# Designing a minibinder for a DUF4440 domain-containing protein

The target is a DUF4440 domain-containing protein, possibly just one domain of it.

Target sequence: MGETRAESVVRELYRDLLTAWNERDAERFAGLFAEDGVLVGFDGSQVDASDIGKHLAPIFQDHPTATYVARIRELRILGPGAVLLRSVAGMIPPGGDSLDPAVNAVQTLVAERRLPGWRVILFQSTPAQYHGRPEAAAAHTAELASQATNAQLLT

Its site spans helices, strands and loops, mixing aromatic and proline-rich surfaces with acidic residues. The 65-residue binder has two helices joined by a loop.

Starting design: KELTEEEKKIIEAADRLAVFLFQFAPFSLSSSDEDPEEKEAKKKLYDRLYEIYMELRKEVKKILQ

Structure prediction before any mutation:
């Protein structure tokens, strides 16, 4: 069974979002959000779409950042022109060659169809610390490890 | 292999720094409109923590060999 056009577009939108982060391109990253969209950071910061580029540009300019590897868990059509995406993500620290389980995350993205195309309404990441459950942390990283070894951003 | 208490502390410190440097700092330390002195201080802090992280990662690699 194939995925719908909406699901395919939102998968590509999520790929573009993570690609922009991995390329440290704050303007491209911000441009994928709708004008009323929100980025929720790992620390709970809620950054309105108009501020995302200004928020991230200094970090990308001045600091090394880790790169994402991710796997989509679910693409769910919520209605006409609305899709929810859930994923598991891991990161490879700068100068490293493998995932660091300490910075695993789970992510949620909501997208809406806007003119001229689909845009991110919400992107939220939750650190996946798995306190007291080291086997869950290892399983999370293991799920992503073949992608990281093959330099594949998203499957 | 059983780790010493010191080895456990080194690994934990490296993990906590990774969380801060790669998950939290992109959201908690950035501002495009900051006073230049404050911006420079945040950059120096980040660079110092990153150097410490890299040294701890070298120690972790030795511990886990």
């Amino acid at each position: 069974m194939g995925e719908t056009r909406a699901e395919s577009v939102v998968r590509e939108l999520y790929r573009d979002l993570l690609t922009a982060w991995n390329e440290r391109d704050a303007e491209r990253f911000a441009g994928l959000f709708a004008e009323d969209g929100v980025l929720v950071g790992f620390d709970g910061s809620q950054v309105d779409a108009s501020d995302i580029g200004k928020h991230l540009a200094p970090i990308f300019q001045d600091h090394p950042t880790a790169t994402y590897v991710a796997r989509i868990r679910e693409l769910r059509i919520l209605g006409p022109g609305a899709v929810l995406l859930r994923s598991v993500a891991g990161m490879i620290p700068p100068g490293g060659d493998s995932l660091d389980p300490a910075v695993n995350a789970v992510q949620t993205l909501v997208a809406e169809r806007r003119l001229p195309g689909w845009r991110v309404i919400l992107f939220q990441s939750t650190p996946a610390q798995y306190h007291g459950r080291p086997e869950a942390a290892a399983a999370h990283t293991a799920e992503l490890a073949s992608q990281a070894t093959n330099a594949q951003l998203l499957t | 292999k059983e780790l010493t208490e010191e080895e456990k502390k080194i690994i934990e410190a490296a993990d906590r720094l990774a969380v801060f440097l790669f998950q939290f700092a992109p959201f908690s330390l950035s501002s495009s409109d900051e006073d230049p002195e404050e911006k420079e201080a945040k950059k120096k802090l980040y660079d110092r923590l990153y150097e410490i992280y890299m040294e701890l990662r070298k120690e972790v690699k030795k511990i886990l060999q």

Every structure and outcome here is computed, and none is measured. Each trial is made on, and compared with, the best design so far. Substitutions always refer to the binder.

## Helix 1 and the target's aromatic patch

Problem: What does Q23E do in helix 1?

Solution: It is predicted to be very harmful, leaving no reliable model of the complex. Binder Gln23 rests against target Phe42, Val103 and Pro127 and hydrogen-bonds to the backbone of Val103 and Asn104. Glutamate lacks the amide's hydrogen-bond donor and probably buries a charge.

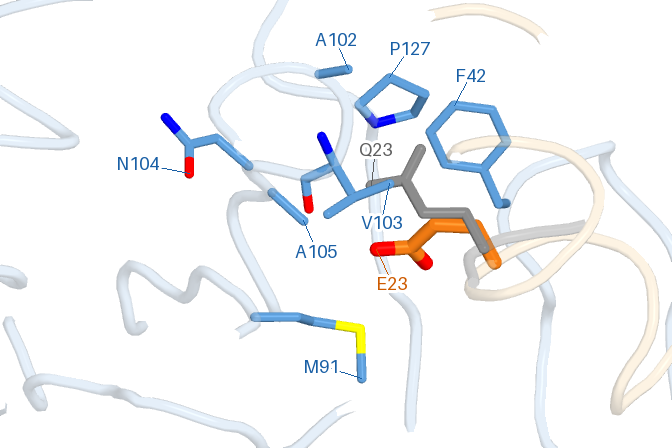
Q23E near target Phe42, Val103 and Asn104, with the old side chain gray, the new one orange and target residues blue. The close-ups each come from a single predicted structure, whose polar contacts are dashed; the text goes by what most predictions agree on, which may be fewer bonds.

Problem: How does P26L fare, further along this helix?

Solution: It is predicted to be highly harmful, and the binder's placement becomes uncertain. Binder Pro26 nestles against target Trp21 and Ile59. Leucine is also hydrophobic, but may not match the compact ring's shape.

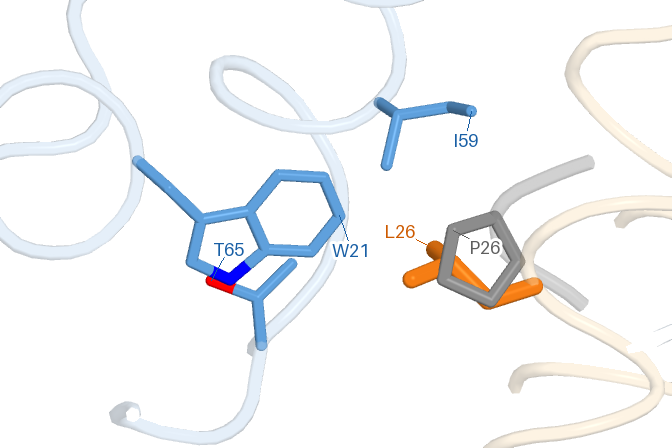
P26L near target Trp21 and Ile59.

Problem: What happens with F27E next door?

Solution: The substitution is predicted to be very harmful, with no trustworthy binding arrangement. Binder Phe27 lies against target Trp21, Leu39, Gly41 and Phe42, a nonpolar surface that probably cannot accommodate a carboxylate.

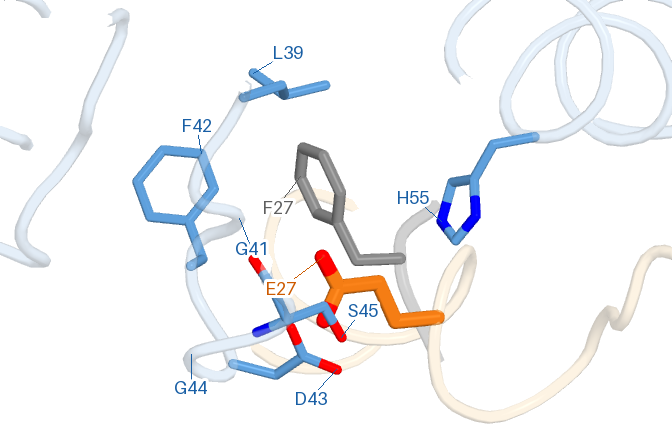
F27E, laid onto the earlier design's pose, near target Leu39, Gly41 and Phe42.

Problem: What does Q23K/F27L do?

Solution: The pair is predicted to be harmful. Binder Lys23 hydrogen-bonds to target Tyr68 instead of the Val103 and Asn104 backbone. Binder Leu27 meets target Leu39 and Leu56 but loses Trp21, Gly41 and Phe42. Either change could be responsible.

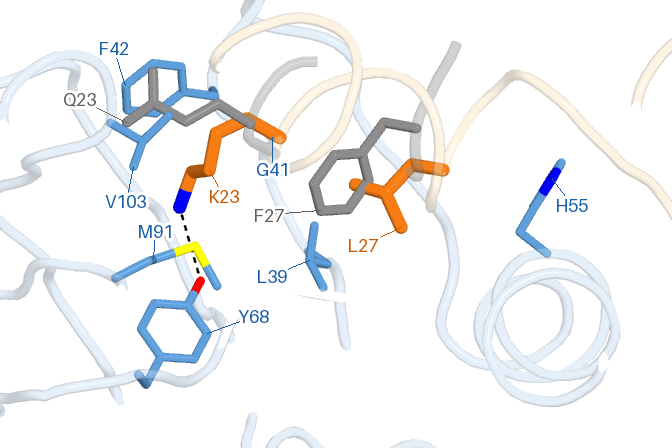
Q23K/F27L near target Leu39, Phe42, Tyr68 and Val103.

## Helix 2 and the connecting loop

Problem: How does K39R fare in helix 2?

Solution: It is predicted to be helpful and joins the best design so far. Binder Lys39 only grazes target Asp62, whereas arginine forms a salt bridge with it, hydrogen-bonds to Gln61 and leans on Pro58. Its broad guanidinium group probably lets it serve several partners at once.

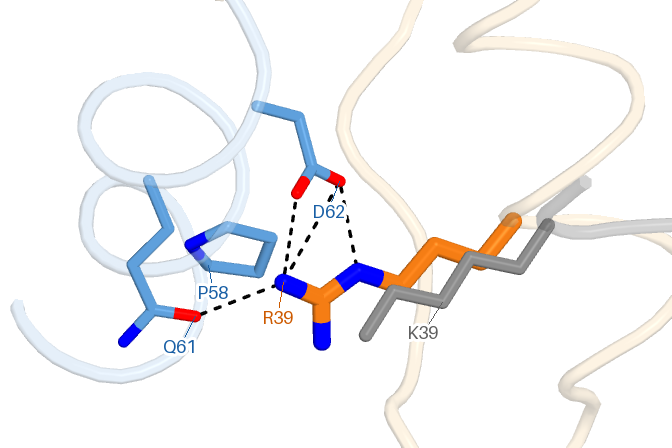
K39R near target Pro58, Gln61 and Asp62.

Problem: What does R39H do at the same position?

Solution: It is predicted to be harmful, so arginine stays. Histidine hydrogen-bonds to target Asp62 but gives up the salt bridge, Gln61 and Pro58, probably because it is shorter and mostly uncharged.

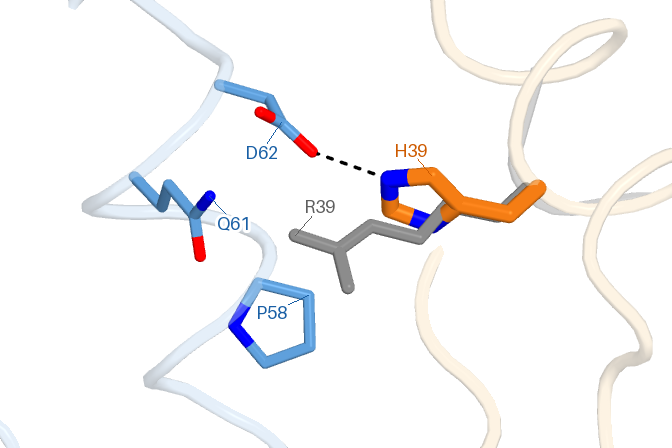
R39H near target Pro58, Gln61 and Asp62.

Problem: What happens with D33S/K42I, in the loop and helix 2?

Solution: Together they are predicted to be very harmful. Binder position 33 has no lasting target contact, and position 42 only brushes target His63, before and after. Binder Phe27 and Ser30 lose contacts with target His55, but the substituted residues' own contacts do not explain the result.

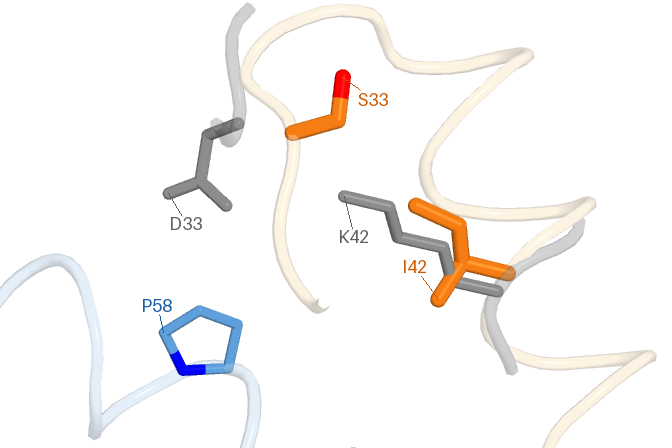
D33S/K42I near target Pro58.

## The binding faces of both helices

Problem: What does F24A do in helix 1?

Solution: It is predicted to be harmful. Binder Phe24 covers target Phe42 and Asp43, while alanine hardly reaches Asp43. Binder Val19 also loses target Ala102. The reduced contact may contribute, with nothing sufficient to offset it.

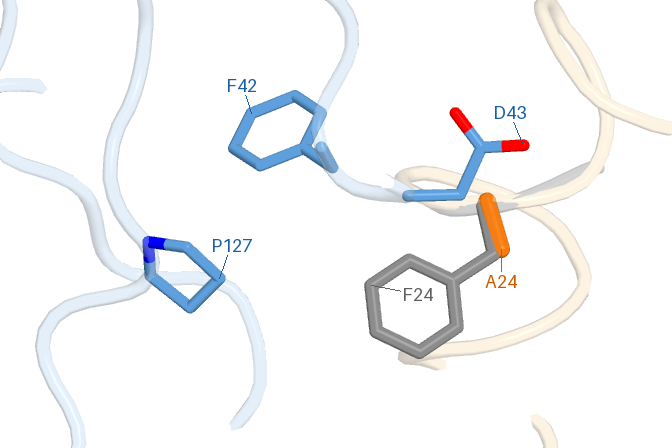
F24A near target Phe42 and Asp43.

Problem: How does P26A fare?

Solution: It is predicted to be severely harmful, and no dependable complex emerges. Besides meeting target Trp21 and Ile59, binder Pro26 now makes a backbone hydrogen bond to His55. With larger and smaller replacements both unfavorable, proline's shape or backbone constraint seems important.

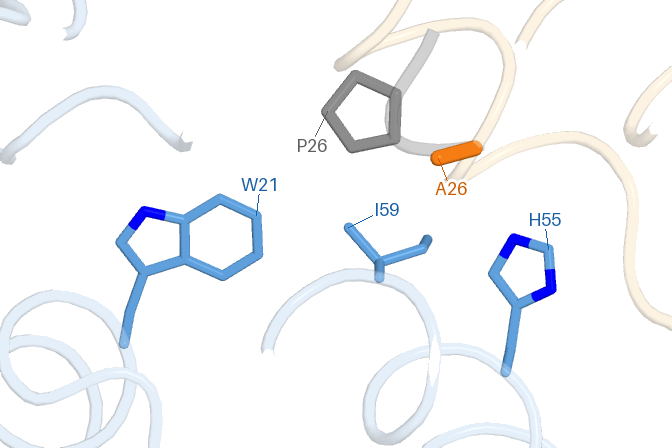
P26A near target Trp21, His55 and Ile59.

Problem: What does Y53E do in helix 2?

Solution: It is predicted to be very harmful. Binder Tyr53 skims target Pro93 and Asp100. Glutamate puts a negative charge beside that aspartate, probably causing repulsion, and binder Gln23 loses its hydrogen bond to target Asn104.

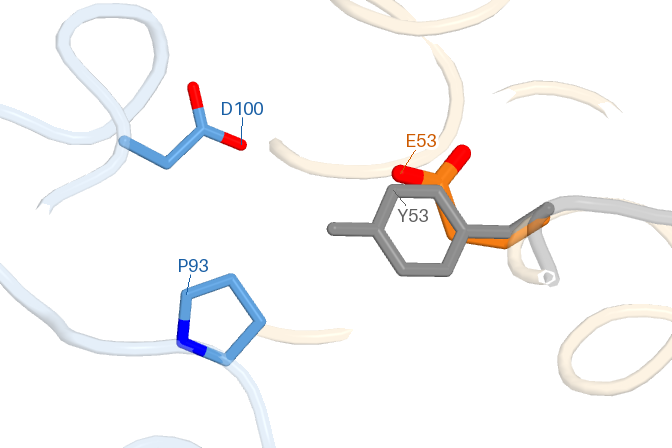
Y53E near target Pro93 and Asp100.

Problem: What happens with V19S in helix 1?

Solution: This change is predicted to be harmful. Binder Val19 sits against target Ala102, while serine only grazes Ala102, Val103 and Gln129. A small polar group probably suits this nonpolar spot less well.

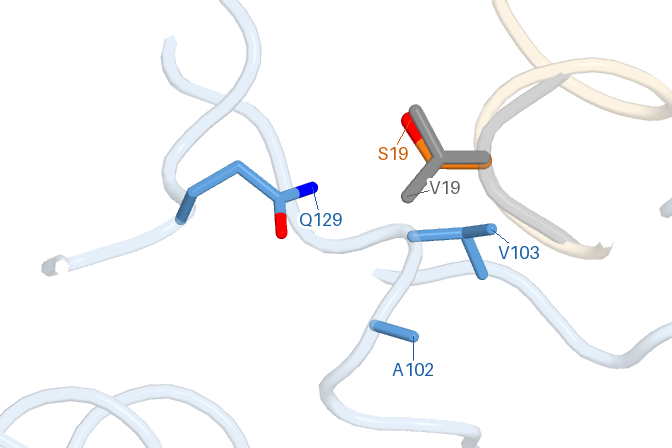
V19S near target Ala102, Val103 and Gln129.

Problem: How does F24W fare?

Solution: It is predicted to be harmless but brings no gain, so phenylalanine stays. Tryptophan keeps target Phe42 and loses Asp43, while binder Arg57 gains a salt bridge with target Asp100. The position apparently has room for a larger ring.

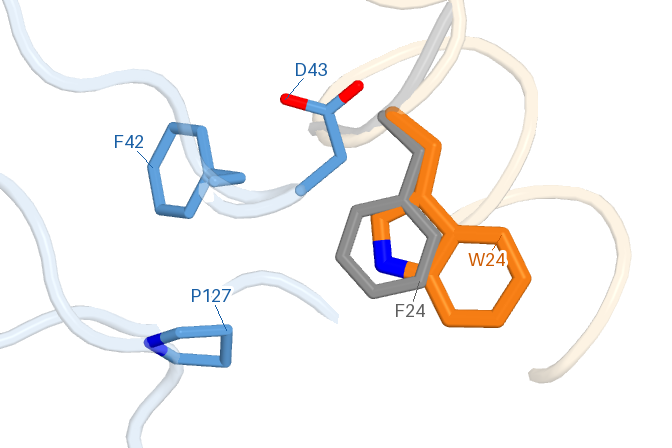
F24W near target Phe42, Asp43 and Pro127.

Problem: What does Q23L do?

Solution: It is predicted to be strongly harmful. Leucine contacts target Phe42, Val103 and Pro127 but cannot make glutamine's hydrogen bonds to the Val103 and Asn104 backbone. Nonpolar contact alone seems insufficient here.

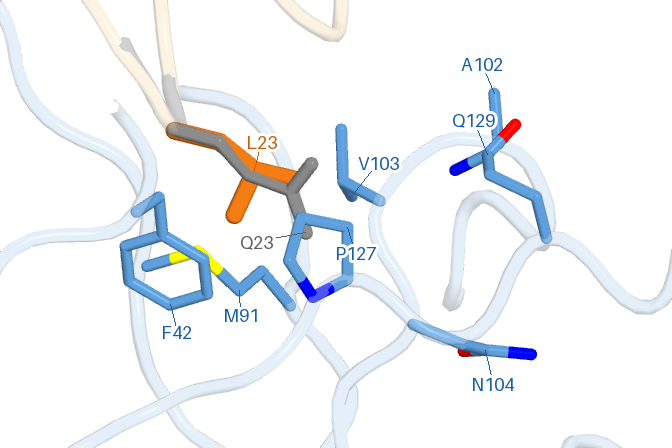
Q23L near target Phe42, Val103, Asn104 and Pro127.

Problem: What happens with F22M/R57H, one in each helix?

Solution: The combination is predicted to be harmful. Binder Met22 keeps target Ala66 and Pro93 but trades Pro94 for Val103, and position 57 stays at the fringe of target Asp100. Binder Tyr46 and Tyr50 lose hydrogen bonds to the backbone of target Pro64 and Pro94. Neither substitution can be singled out.

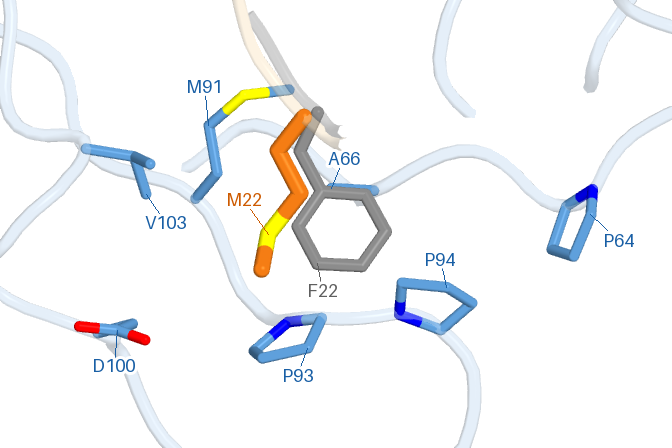
F22M near target Ala66, Pro93, Pro94 and Val103.

Problem: How does Q23N/A25G fare in helix 1?

Solution: It is predicted to be very harmful, with no convincing placement of the binder. Asparagine may be too short for glutamine's bonds to the target backbone. Binder Ala25 only skims target Ile59, but glycine could loosen the helix, so the cause is unresolved.

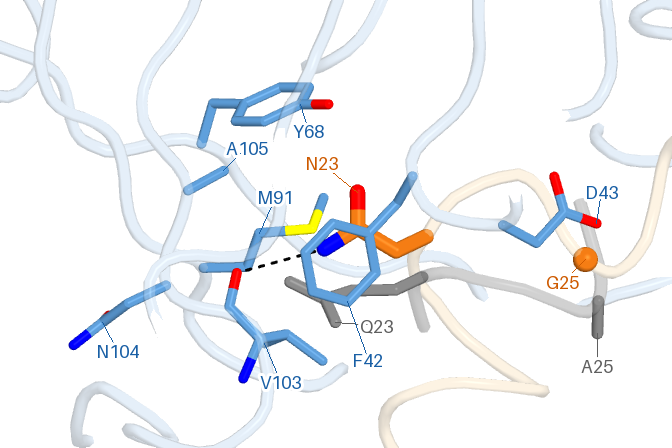
Q23N/A25G near target Phe42, Val103 and Asn104.

Problem: What does F24S/Y50L do across the two helices?

Solution: The pair is predicted to be helpful, and both are carried forward. Binder Ser24 loses target Phe42 and only grazes Asp43. Binder Leu50 keeps target Pro64 and Pro94, without tyrosine's hydrogen bond to the latter's backbone. Elsewhere, binder Tyr53 gains a hydrogen bond and Arg57 a salt bridge, both with target Asp100. These may offset the losses, but neither substitution can be credited alone.

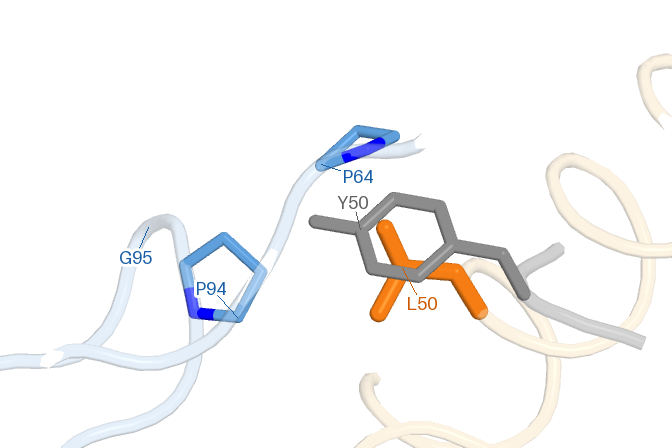
Y50L near target Pro64, Pro94 and Gly95.

## Helix 1 beside the target's Asp100 loop

Problem: What does D15I do?

Solution: It is predicted to be very harmful, leaving the complex without a reliable model. Binder Asp15 touches target Ala102 and lies near the like-charged Asp100. Removing that charge might seem favorable, so the contacts do not explain this outcome.

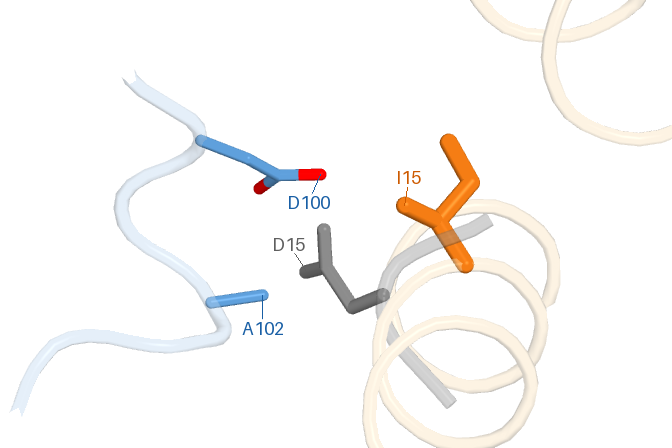
D15I, laid onto the earlier design's pose, near target Asp100 and Ala102.

Problem: How does A14K fare at the neighboring position?

Solution: It is predicted to be helpful and is kept. Binder Ala14 has no lasting target contact, whereas lysine reaches target Asp100 and forms a salt bridge. Binder Arg57 exchanges its own bridge to Asp100 for hydrogen bonds with target Ser98 and Leu99. The added charge probably lets the binder engage more of this loop.

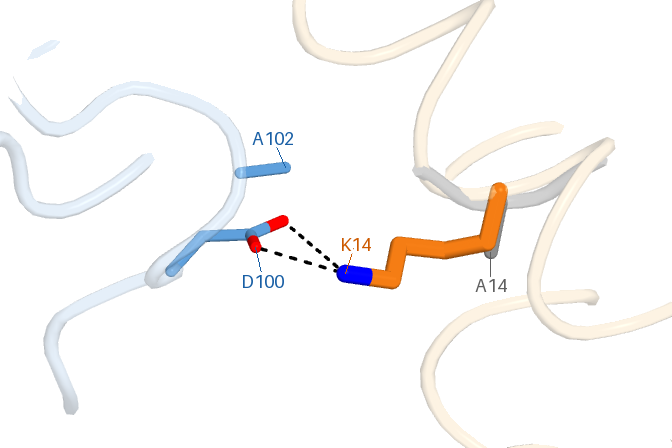
A14K near target Asp100 and Ala102.

## The whole interface

The best design overall carries A14K/F24S/K39R/Y50L. It is predicted to bind far better than the start, with a confidently modelled interface.

Final design: KELTEEEKKIIEAKDRLAVFLFQSAPFSLSSSDEDPEEREAKKKLYDRLLEIYMELRKEVKKILQ

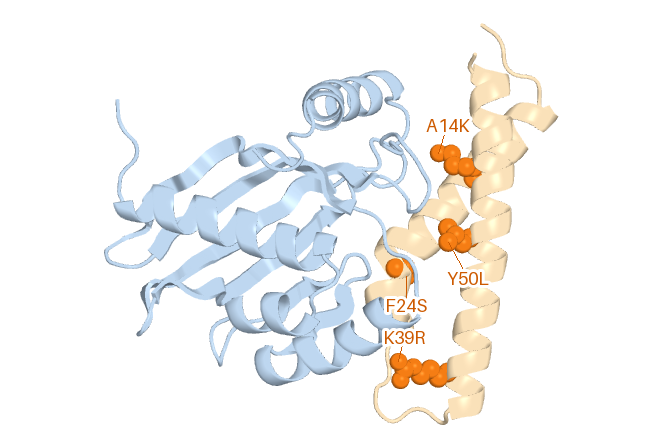
The final complex, with the target pale blue, the binder pale orange and side chains that differ from the start as orange spheres.

The predictions favor a core of binder Gln23, Pro26 and Phe27. Glutamine supplies an amide that reaches the backbone of target Val103 and Asn104, proline fits against target Trp21, and phenylalanine covers the patch around target Leu39 and Phe42. Binder Phe22, Tyr46 and Leu50 add nonpolar contact with the target's prolines, though none is tested alone.

Around this core, the predictions favor long, positive side chains: binder Arg39 for target Asp62, and binder Lys14 for target Asp100. They also favor keeping binder Asp15, Val19 and Tyr53. Position 24 is more flexible, accepting tryptophan, or serine alongside Leu50, although alanine alone is unfavorable.

They disfavor replacing Gln23 or Pro26, introducing negative charge at binder positions 23, 27 or 53, and assuming that residues with little target contact are free to change.